Target, the human mitochondrial exonuclease MGME1: VPQNWFPIFNPERSDKPNASDPSVPLKIPLQRNVIPSVTRVLQQTMTKQQVFLLERWKQRMILELGEDGFKEYTSNVFLQGKRFHEALESILSPQETLKERDENLLKSGYIESVQHILKDVSGVRALESAVQHETLNYIGLLDCVAEYQGKLCVIDWKTSEKPKPFIQSTFDNPLQVVAYMGAMNHDTNYSFQVQCGLIVVAYKDGSPAHPHFMDAELCSQYWTKWLLRLEEYTEKKKNQ

Starting minibinder, 86 residues: SPLEELLKEIEYLLKIVEWLLKEAEELYKKGDPEYALFLARMALDLAEEAARLAEETGNPELIRRAKELIERAKELIEEIERALKK

Modelled complex:
Amino acid sequence: VPQNWFPIFNPERSDKPNASDPSVPLKIPLQRNVIPSVTRVLQQTMTKQQVFLLERWKQRMILELGEDGFKEYTSNVFLQGKRFHEALESILSPQETLKERDENLLKSGYIESVQHILKDVSGVRALESAVQHETLNYIGLLDCVAEYQGKLCVIDWKTSEKPKPFIQSTFDNPLQVVAYMGAMNHDTNYSFQVQCGLIVVAYKDGSPAHPHFMDAELCSQYWTKWLLRLEEYTEKKKNQ
Amino acid sequence: SPLEELLKEIEYLLKIVEWLLKEAEELYKKGDPEYALFLARMALDLAEEAARLAEETGNPELIRRAKELIERAKELIEEIERALKK
Repeated sequence: VPQNWFPIFNPERSDKPNASDPSVPLKIPLQRNVIPSVTRVLQQTMTKQQVFLLERWKQRMILELGEDGFKEYTSNVFLQGKRFHEALESILSPQETLKERDENLLKSGYIESVQHILKDVSGVRALESAVQHETLNYIGLLDCVAEYQGKLCVIDWKTSEKPKPFIQSTFDNPLQVVAYMGAMNHDTNYSFQVQCGLIVVAYKDGSPAHPHFMDAELCSQYWTKWLLRLEEYTEKKKNQ
Repeated sequence: SPLEELLKEIEYLLKIVEWLLKEAEELYKKGDPEYALFLARMALDLAEEAARLAEETGNPELIRRAKELIERAKELIEEIERALKK
């Protein structure tokens, strides 16, 4: 049990649409500050098993591709992920129009992979929007808040070149989602809350993406694990 | 030596597989069978890799342990898949 427990949900907030809510999804800008991001907390609190598997994968890739080849490969993977998120933001935003560069973003296997998911997504409330937990002192940039099959969710989009999961990113995905959720639910820039999460893993070859829905009870269970990781991070920084 | 380092790597991979299977079983019990399946499939992939590495060493104990973990992972995957079809 974490020593500094804080609730993930805010009983003073509704998860129901408000008729006066803006029709344009929220996009709160991310501001640089000294408090840690969700992804930094998770990256710096990986277990010994996660670190070993990551380093082993890096070593094998370097043996196969060389150091320069590995750097090029990782840059390309990062660029593909960035393009995927940009394309999704464009698709889900009612104000954006296609541009020549945006058209090329829409021509990826990852976008094909998520088409069957996107047809179940509606009521987009936030896109690429910053969240801050002022009490627990962490920040994040959530991908999307929208209804999925009638349930309002924090949605996190992931890319995978293969259907086999990669332990570093896959193992922590639920923690990332609930950390964003907990921050948003207590962030004064937002007037509503979200109690469900959705992780969508899209595939480079266009194979149907895998959705992973998390209801409120499951989100609460993962929230406890997130708080432990945040405590671990805080303790490590005190001893530096 | 290169062989000694490989043997240590295989030993640690087998421990990671055991850890992943335990985590997958816990997720399954908590009511998250889809994510449990993710972890169980990761455990299977690593166990199969450990078996291939163990065969390169010729070490019969490591080969046997890796094959045992492969079967445990397959059984867990089948159980979870059956539950997801309900």

The target site has a helical face with hydrophobic F52 and L53 beside basic R56 and R60, a central stretch bearing I167, T170, F171 and P174, and a flank formed by H212, Y222 and K225. The binder meets it with its first two helices and their connecting loop. All structures and effects on binding here are computed, not measured.

Q: The starting design is the first reference. Binder Y12 touches target F52, I16 lies against target Q49, F52 and L53, and the binder's own L53 grazes target R56. What follows from Y12->L, I16->N and L53->D?

A: Predicted binding is weaker, so the reference stays. L12 and N16 keep the same neighbors, while D53 forms a salt bridge to target R56 and binder E9 loses its own. Trading one bridge for another may gain little, but no single change can be blamed.

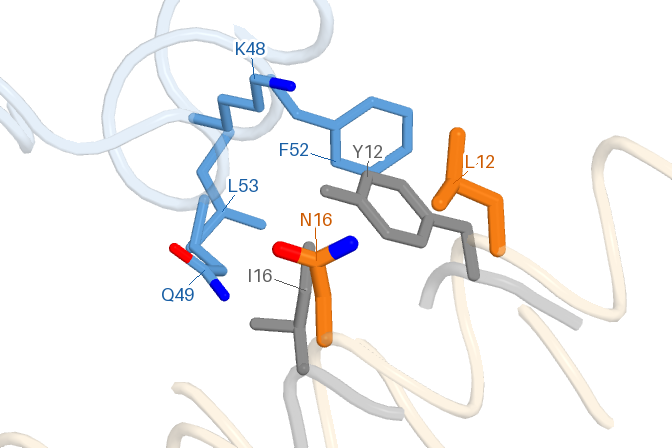
Binder I16->N and Y12->L, with old side chains gray and new ones orange, beside target Q49, F52 and L53 in blue. Here and below, any dashes link polar atoms that lie close in one sampled model; only those that persist from model to model count as bonds in the text.

Q: On helix 2, binder Y35 hydrogen-bonds to the target's T170 backbone and touches its P174 and H212. F38 meets target T170, and M42 covers target P165, I167 and T170. How do Y35->L, F38->Y and M42->L fare?

A: They bring a large predicted loss and are dropped. The binder can no longer be placed reliably, so its contacts cannot tell us why.

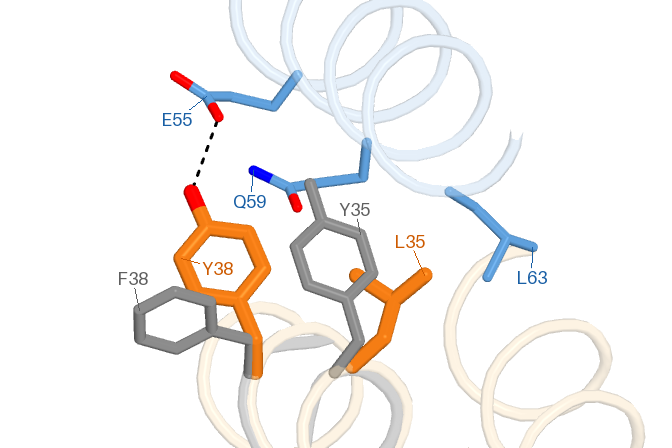
Binder Y35->L and F38->Y, with the old binder overlaid on the new pose, near target E55, Q59 and L63.

Q: Binder Y12, I16 and Y35 sit as before, E34 brushes target P211 and H212, and L46 touches target L53. What about Y12->D, I16->S, E34->W, Y35->F and L46->F?

A: This is a predicted gain, and all five enter the reference. W34 rests on target H212, F35 on target F171 and P174, and F46 on target L53 and R56. D12 still reaches target F52, and S16 keeps target Q49 and L53. The new rings at 34 and 46 plausibly bury more surface, though the credit belongs to the whole set.

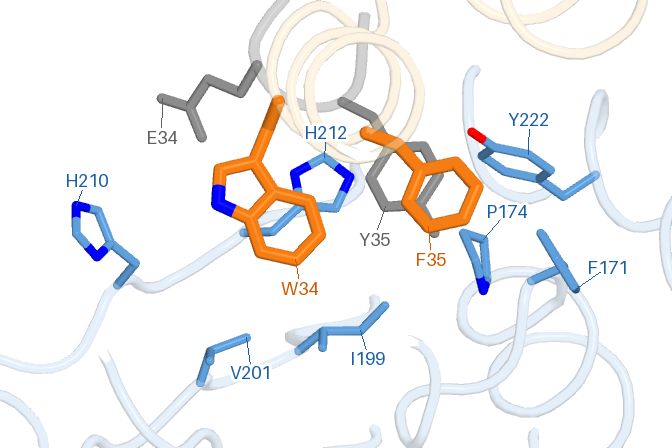
Binder Y35->F and E34->W with target F171, P174, H210 and H212.

Q: Binder K29 has no lasting partner, loop residue D32 hydrogen-bonds to target H212 and Y222, and F35 rests on target F171 and P174. What do K29->E, D32->S and F35->Y do?

A: Predicted binding weakens, and none is kept. Y35 bonds to the target backbone at T170 and F171, but S32 only skims target F213 and L218. Losing the aspartate's hydrogen bonds is a likely cost.

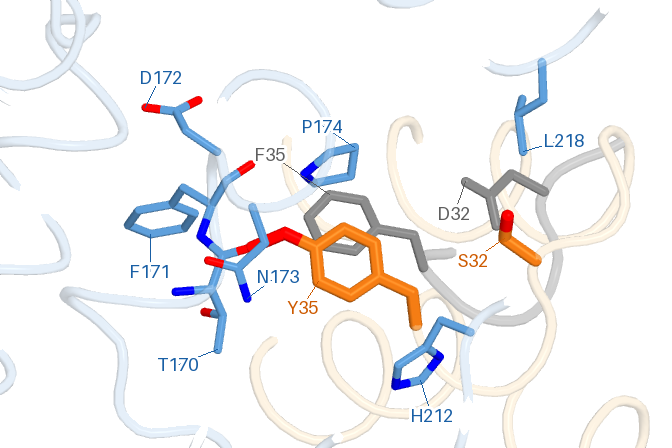
Binder F35->Y and D32->S with target T170, F171, H212 and L218.

Q: Binder E23, on helix 1, makes no stable contact. What if E23->M accompanies F35->Y, at the ring facing target F171 and P174?

A: Predicted binding is much weaker, and the reference stands. The modelled placement is too uncertain to reveal a cause.

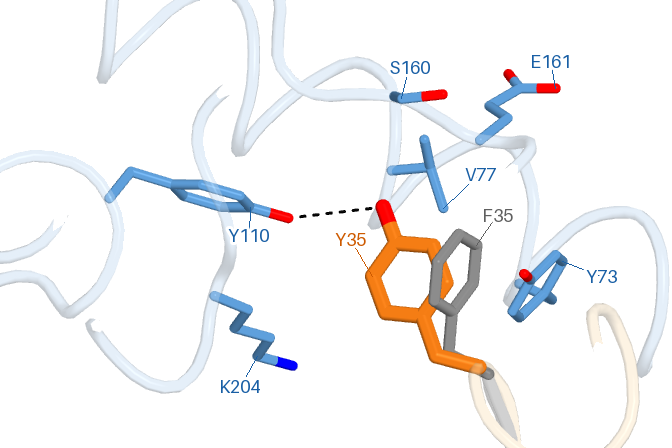
Binder F35->Y, with the old binder overlaid on the new pose, near target Y73, V77 and Y110.

Q: Binder R41, on helix 2, also lacks a regular partner. How does R41->E fare with the same F35->Y?

A: The pair is discarded after a large predicted loss. Again there is no dependable arrangement to interpret.

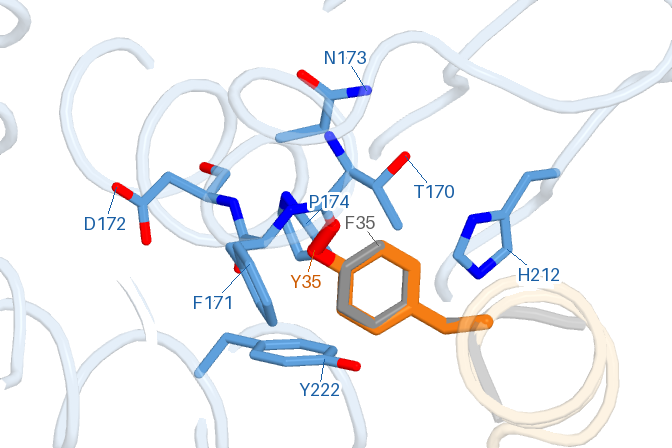
Binder F35->Y with target T170, F171, P174 and H212.

Q: With binder E23 still free of lasting contacts and F35 on target F171 and P174, what comes of E23->L and F35->Y?

A: Predicted binding is about the same, and the reference is retained. L23 finds no partner, while Y35 bonds to the target's T170 and F171 backbone. Such bonds may only repay the cost of taking a hydroxyl out of water.

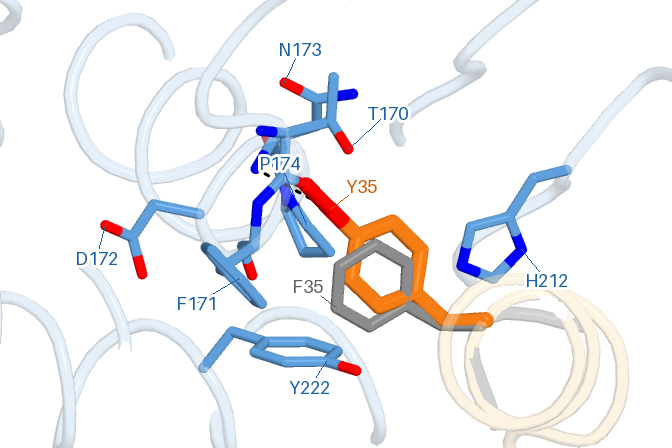
Binder F35->Y beside target T170, F171 and P174.

Q: Binder K30, at the end of helix 1, just reaches target Q221, and F35 sits as before. What happens with K30->M and F35->Y?

A: A large predicted gain makes this the reference. M30 lies against target Q221, Y222 and K225, Y35 hydrogen-bonds to target N173, and binder E26 pairs with target K225. Since F35->Y has accompanied no earlier gain, methionine is the likelier source: it offers nonpolar packing and removes a positive charge near a target lysine.

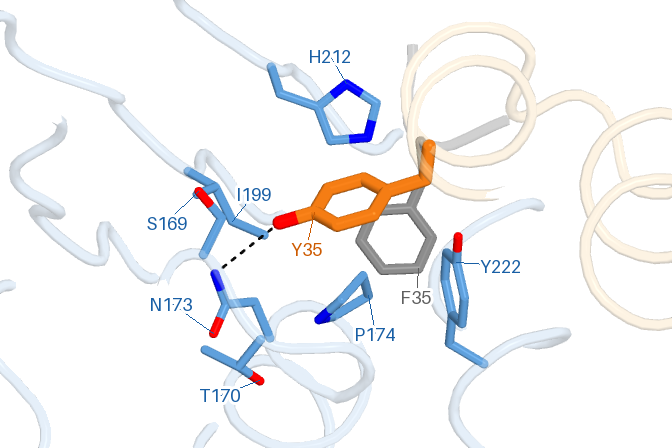
Binder F35->Y among target N173, P174, H212 and Y222.

Q: Binder F46 now touches target L53, R56 and R60. What does F46->P do by itself?

A: Predicted binding holds roughly level, and F46 stays. P46 makes only glancing contact, while binder D45 gains a salt bridge to target R56 and binder E9 loses one. Proline usually strains a helix, and the contacts do not explain this tolerance.

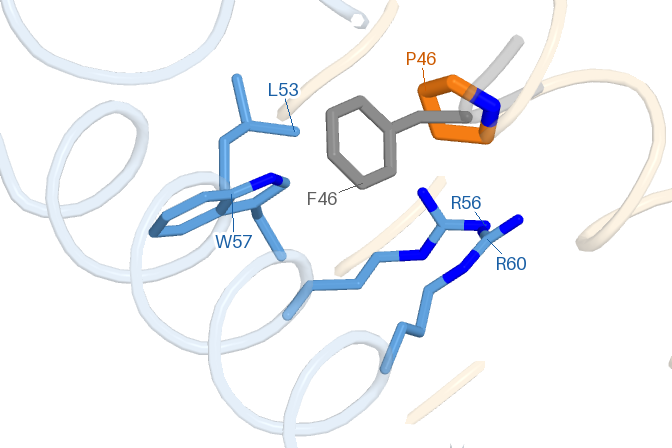
Binder F46->P facing target L53, R56, W57 and R60.

Q: Binder D12 touches target F52, while Y35 bonds to target N173 and meets target P174 and H212. What is the effect of D12->E and Y35->F?

A: There is little predicted difference, and neither is adopted. E12 still touches target F52, and F35 settles on target T170, F171 and P174. This suggests that the ring at 35 matters more than its hydroxyl.

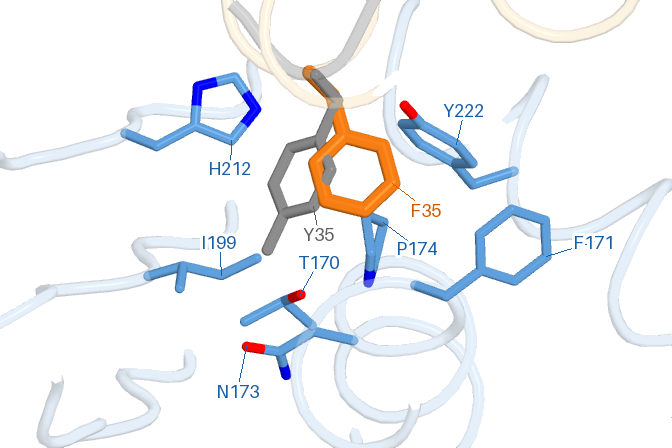
Binder Y35->F with target T170, F171, N173 and P174.

Q: Binder L27 rests on target Y222, and M30 on target Q221, Y222 and K225. Where do L27->F and M30->K lead?

A: Predicted binding is far weaker, so both are rejected. F27 reaches target Y222 and K225, but K30 puts a positive charge near that same lysine. Repulsion and lost methionine packing are plausible causes, although the bulkier F27 may contribute.

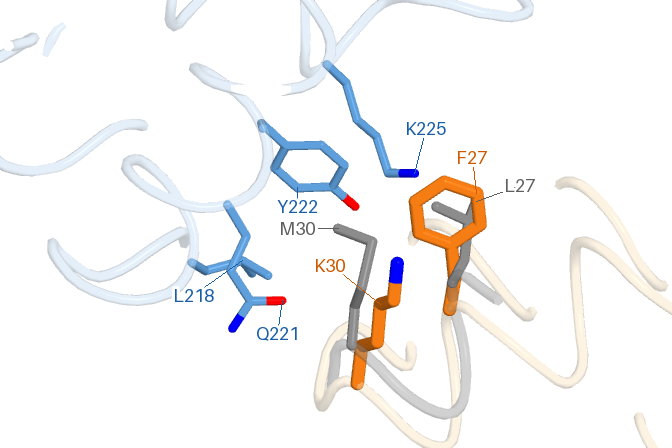
Binder M30->K and L27->F with target Q221, Y222 and K225.

Q: Binder W19 spans target T47, Q49, Q50, L53 and F171, K22 has no steady partner, and M30 sits as before. What about W19->F, K22->E and M30->K?

A: The predicted loss is large, leaving the reference in place. F19 retains only target Q49, and E22 engages nothing consistently. K30 again approaches target K225, which loses its bridge to binder E26. The repeat casts suspicion on lysine at 30, but the smaller ring at 19 could also cost.

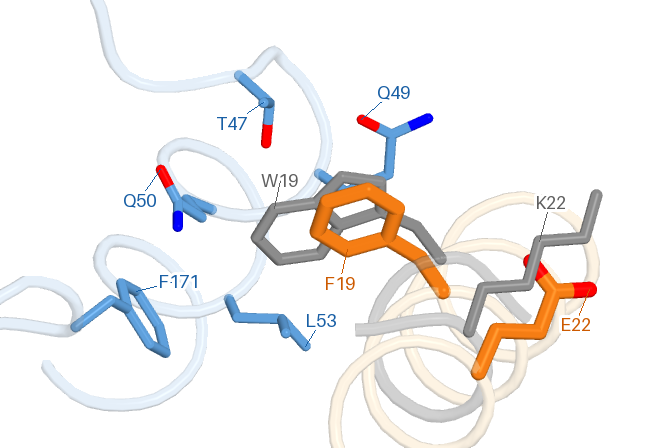
Binder W19->F and K22->E with target T47, Q49, Q50, L53 and F171.

Q: Binder E9 forms a salt bridge with target R56, and E49 with target R56 and R60. W34 touches target V201, H210 and H212, hydrogen-bonding to H210. How do E9->L, W34->Y and E49->D fare?

A: A slight predicted gain carries all three into the reference. L9 lies on target F52 and R56, Y34 keeps both target histidines, and D49 preserves both bridges. Leucine's nonpolar contact may help, but its share is not isolated.

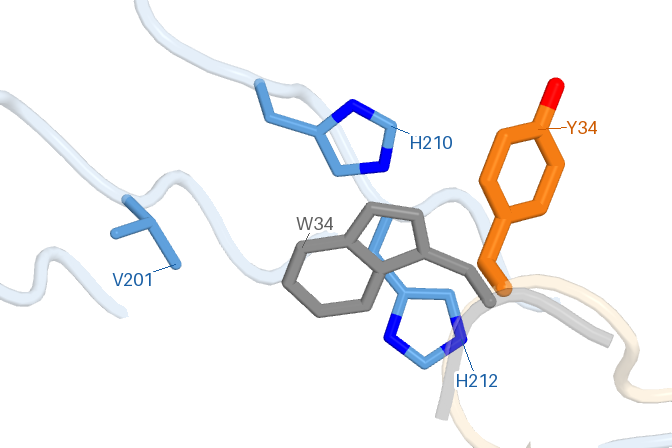
Binder W34->Y with target V201, H210 and H212.

Q: Binder L27 still rests on target Y222. What does L27->M do?

A: Predicted binding is essentially unchanged, and leucine stays. M27 also reaches target K225, perhaps offset by binder Y35 losing its bonds to the target's T170 and F171 backbone.

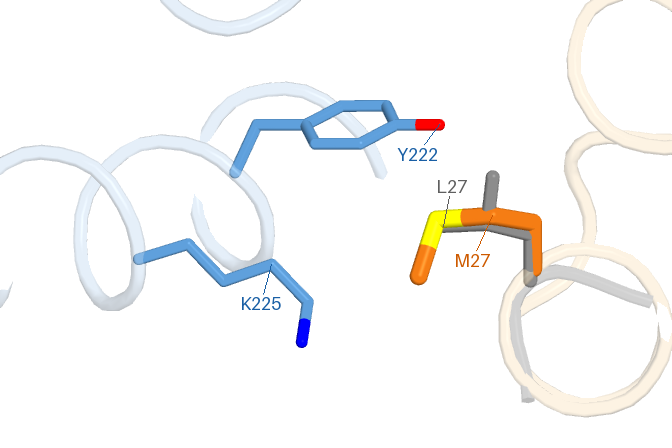
Binder L27->M beside target Y222 and K225.

The best design comes from the thirteenth trial, with much stronger predicted binding than the start and a confidently modelled interface: SPLEELLKLIEDLLKSVEWLLKEAEELYKMGDPYYALFLARMALDFAEDAARLAEETGNPELIRRAKELIERAKELIEEIERALKK

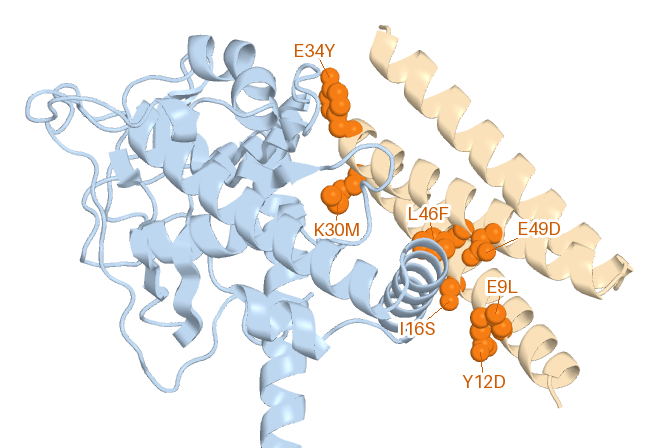
The final complex, with the target pale blue, the binder pale orange and side chains that differ from the start as orange spheres.

The predictions favor nonpolar side chains against the target's Y222 and K225 flank: methionine at binder position 30 and leucine or methionine at 27, with binder E26 supplying a countercharge. They also favor binder D32 bonding to target H212 and Y222, an aromatic residue at 34 by the target histidines, and tyrosine or phenylalanine at 35 over target P174. In the best design, binder M42 covers target I167 and F171, while binder W19 spreads over target T47, Q49 and Q50.

On the helical face, the favored design sets binder L9 on target F52 and acidic residues at 45 and 49 by the target arginines, while the ring at binder 46 appears dispensable. Most of these preferences are inferred from grouped changes. With that caution, the predictions argue against lysine at binder position 30, shrinking binder W19 or D32, and replacing the binder's central residues 35, 38 and 42 together.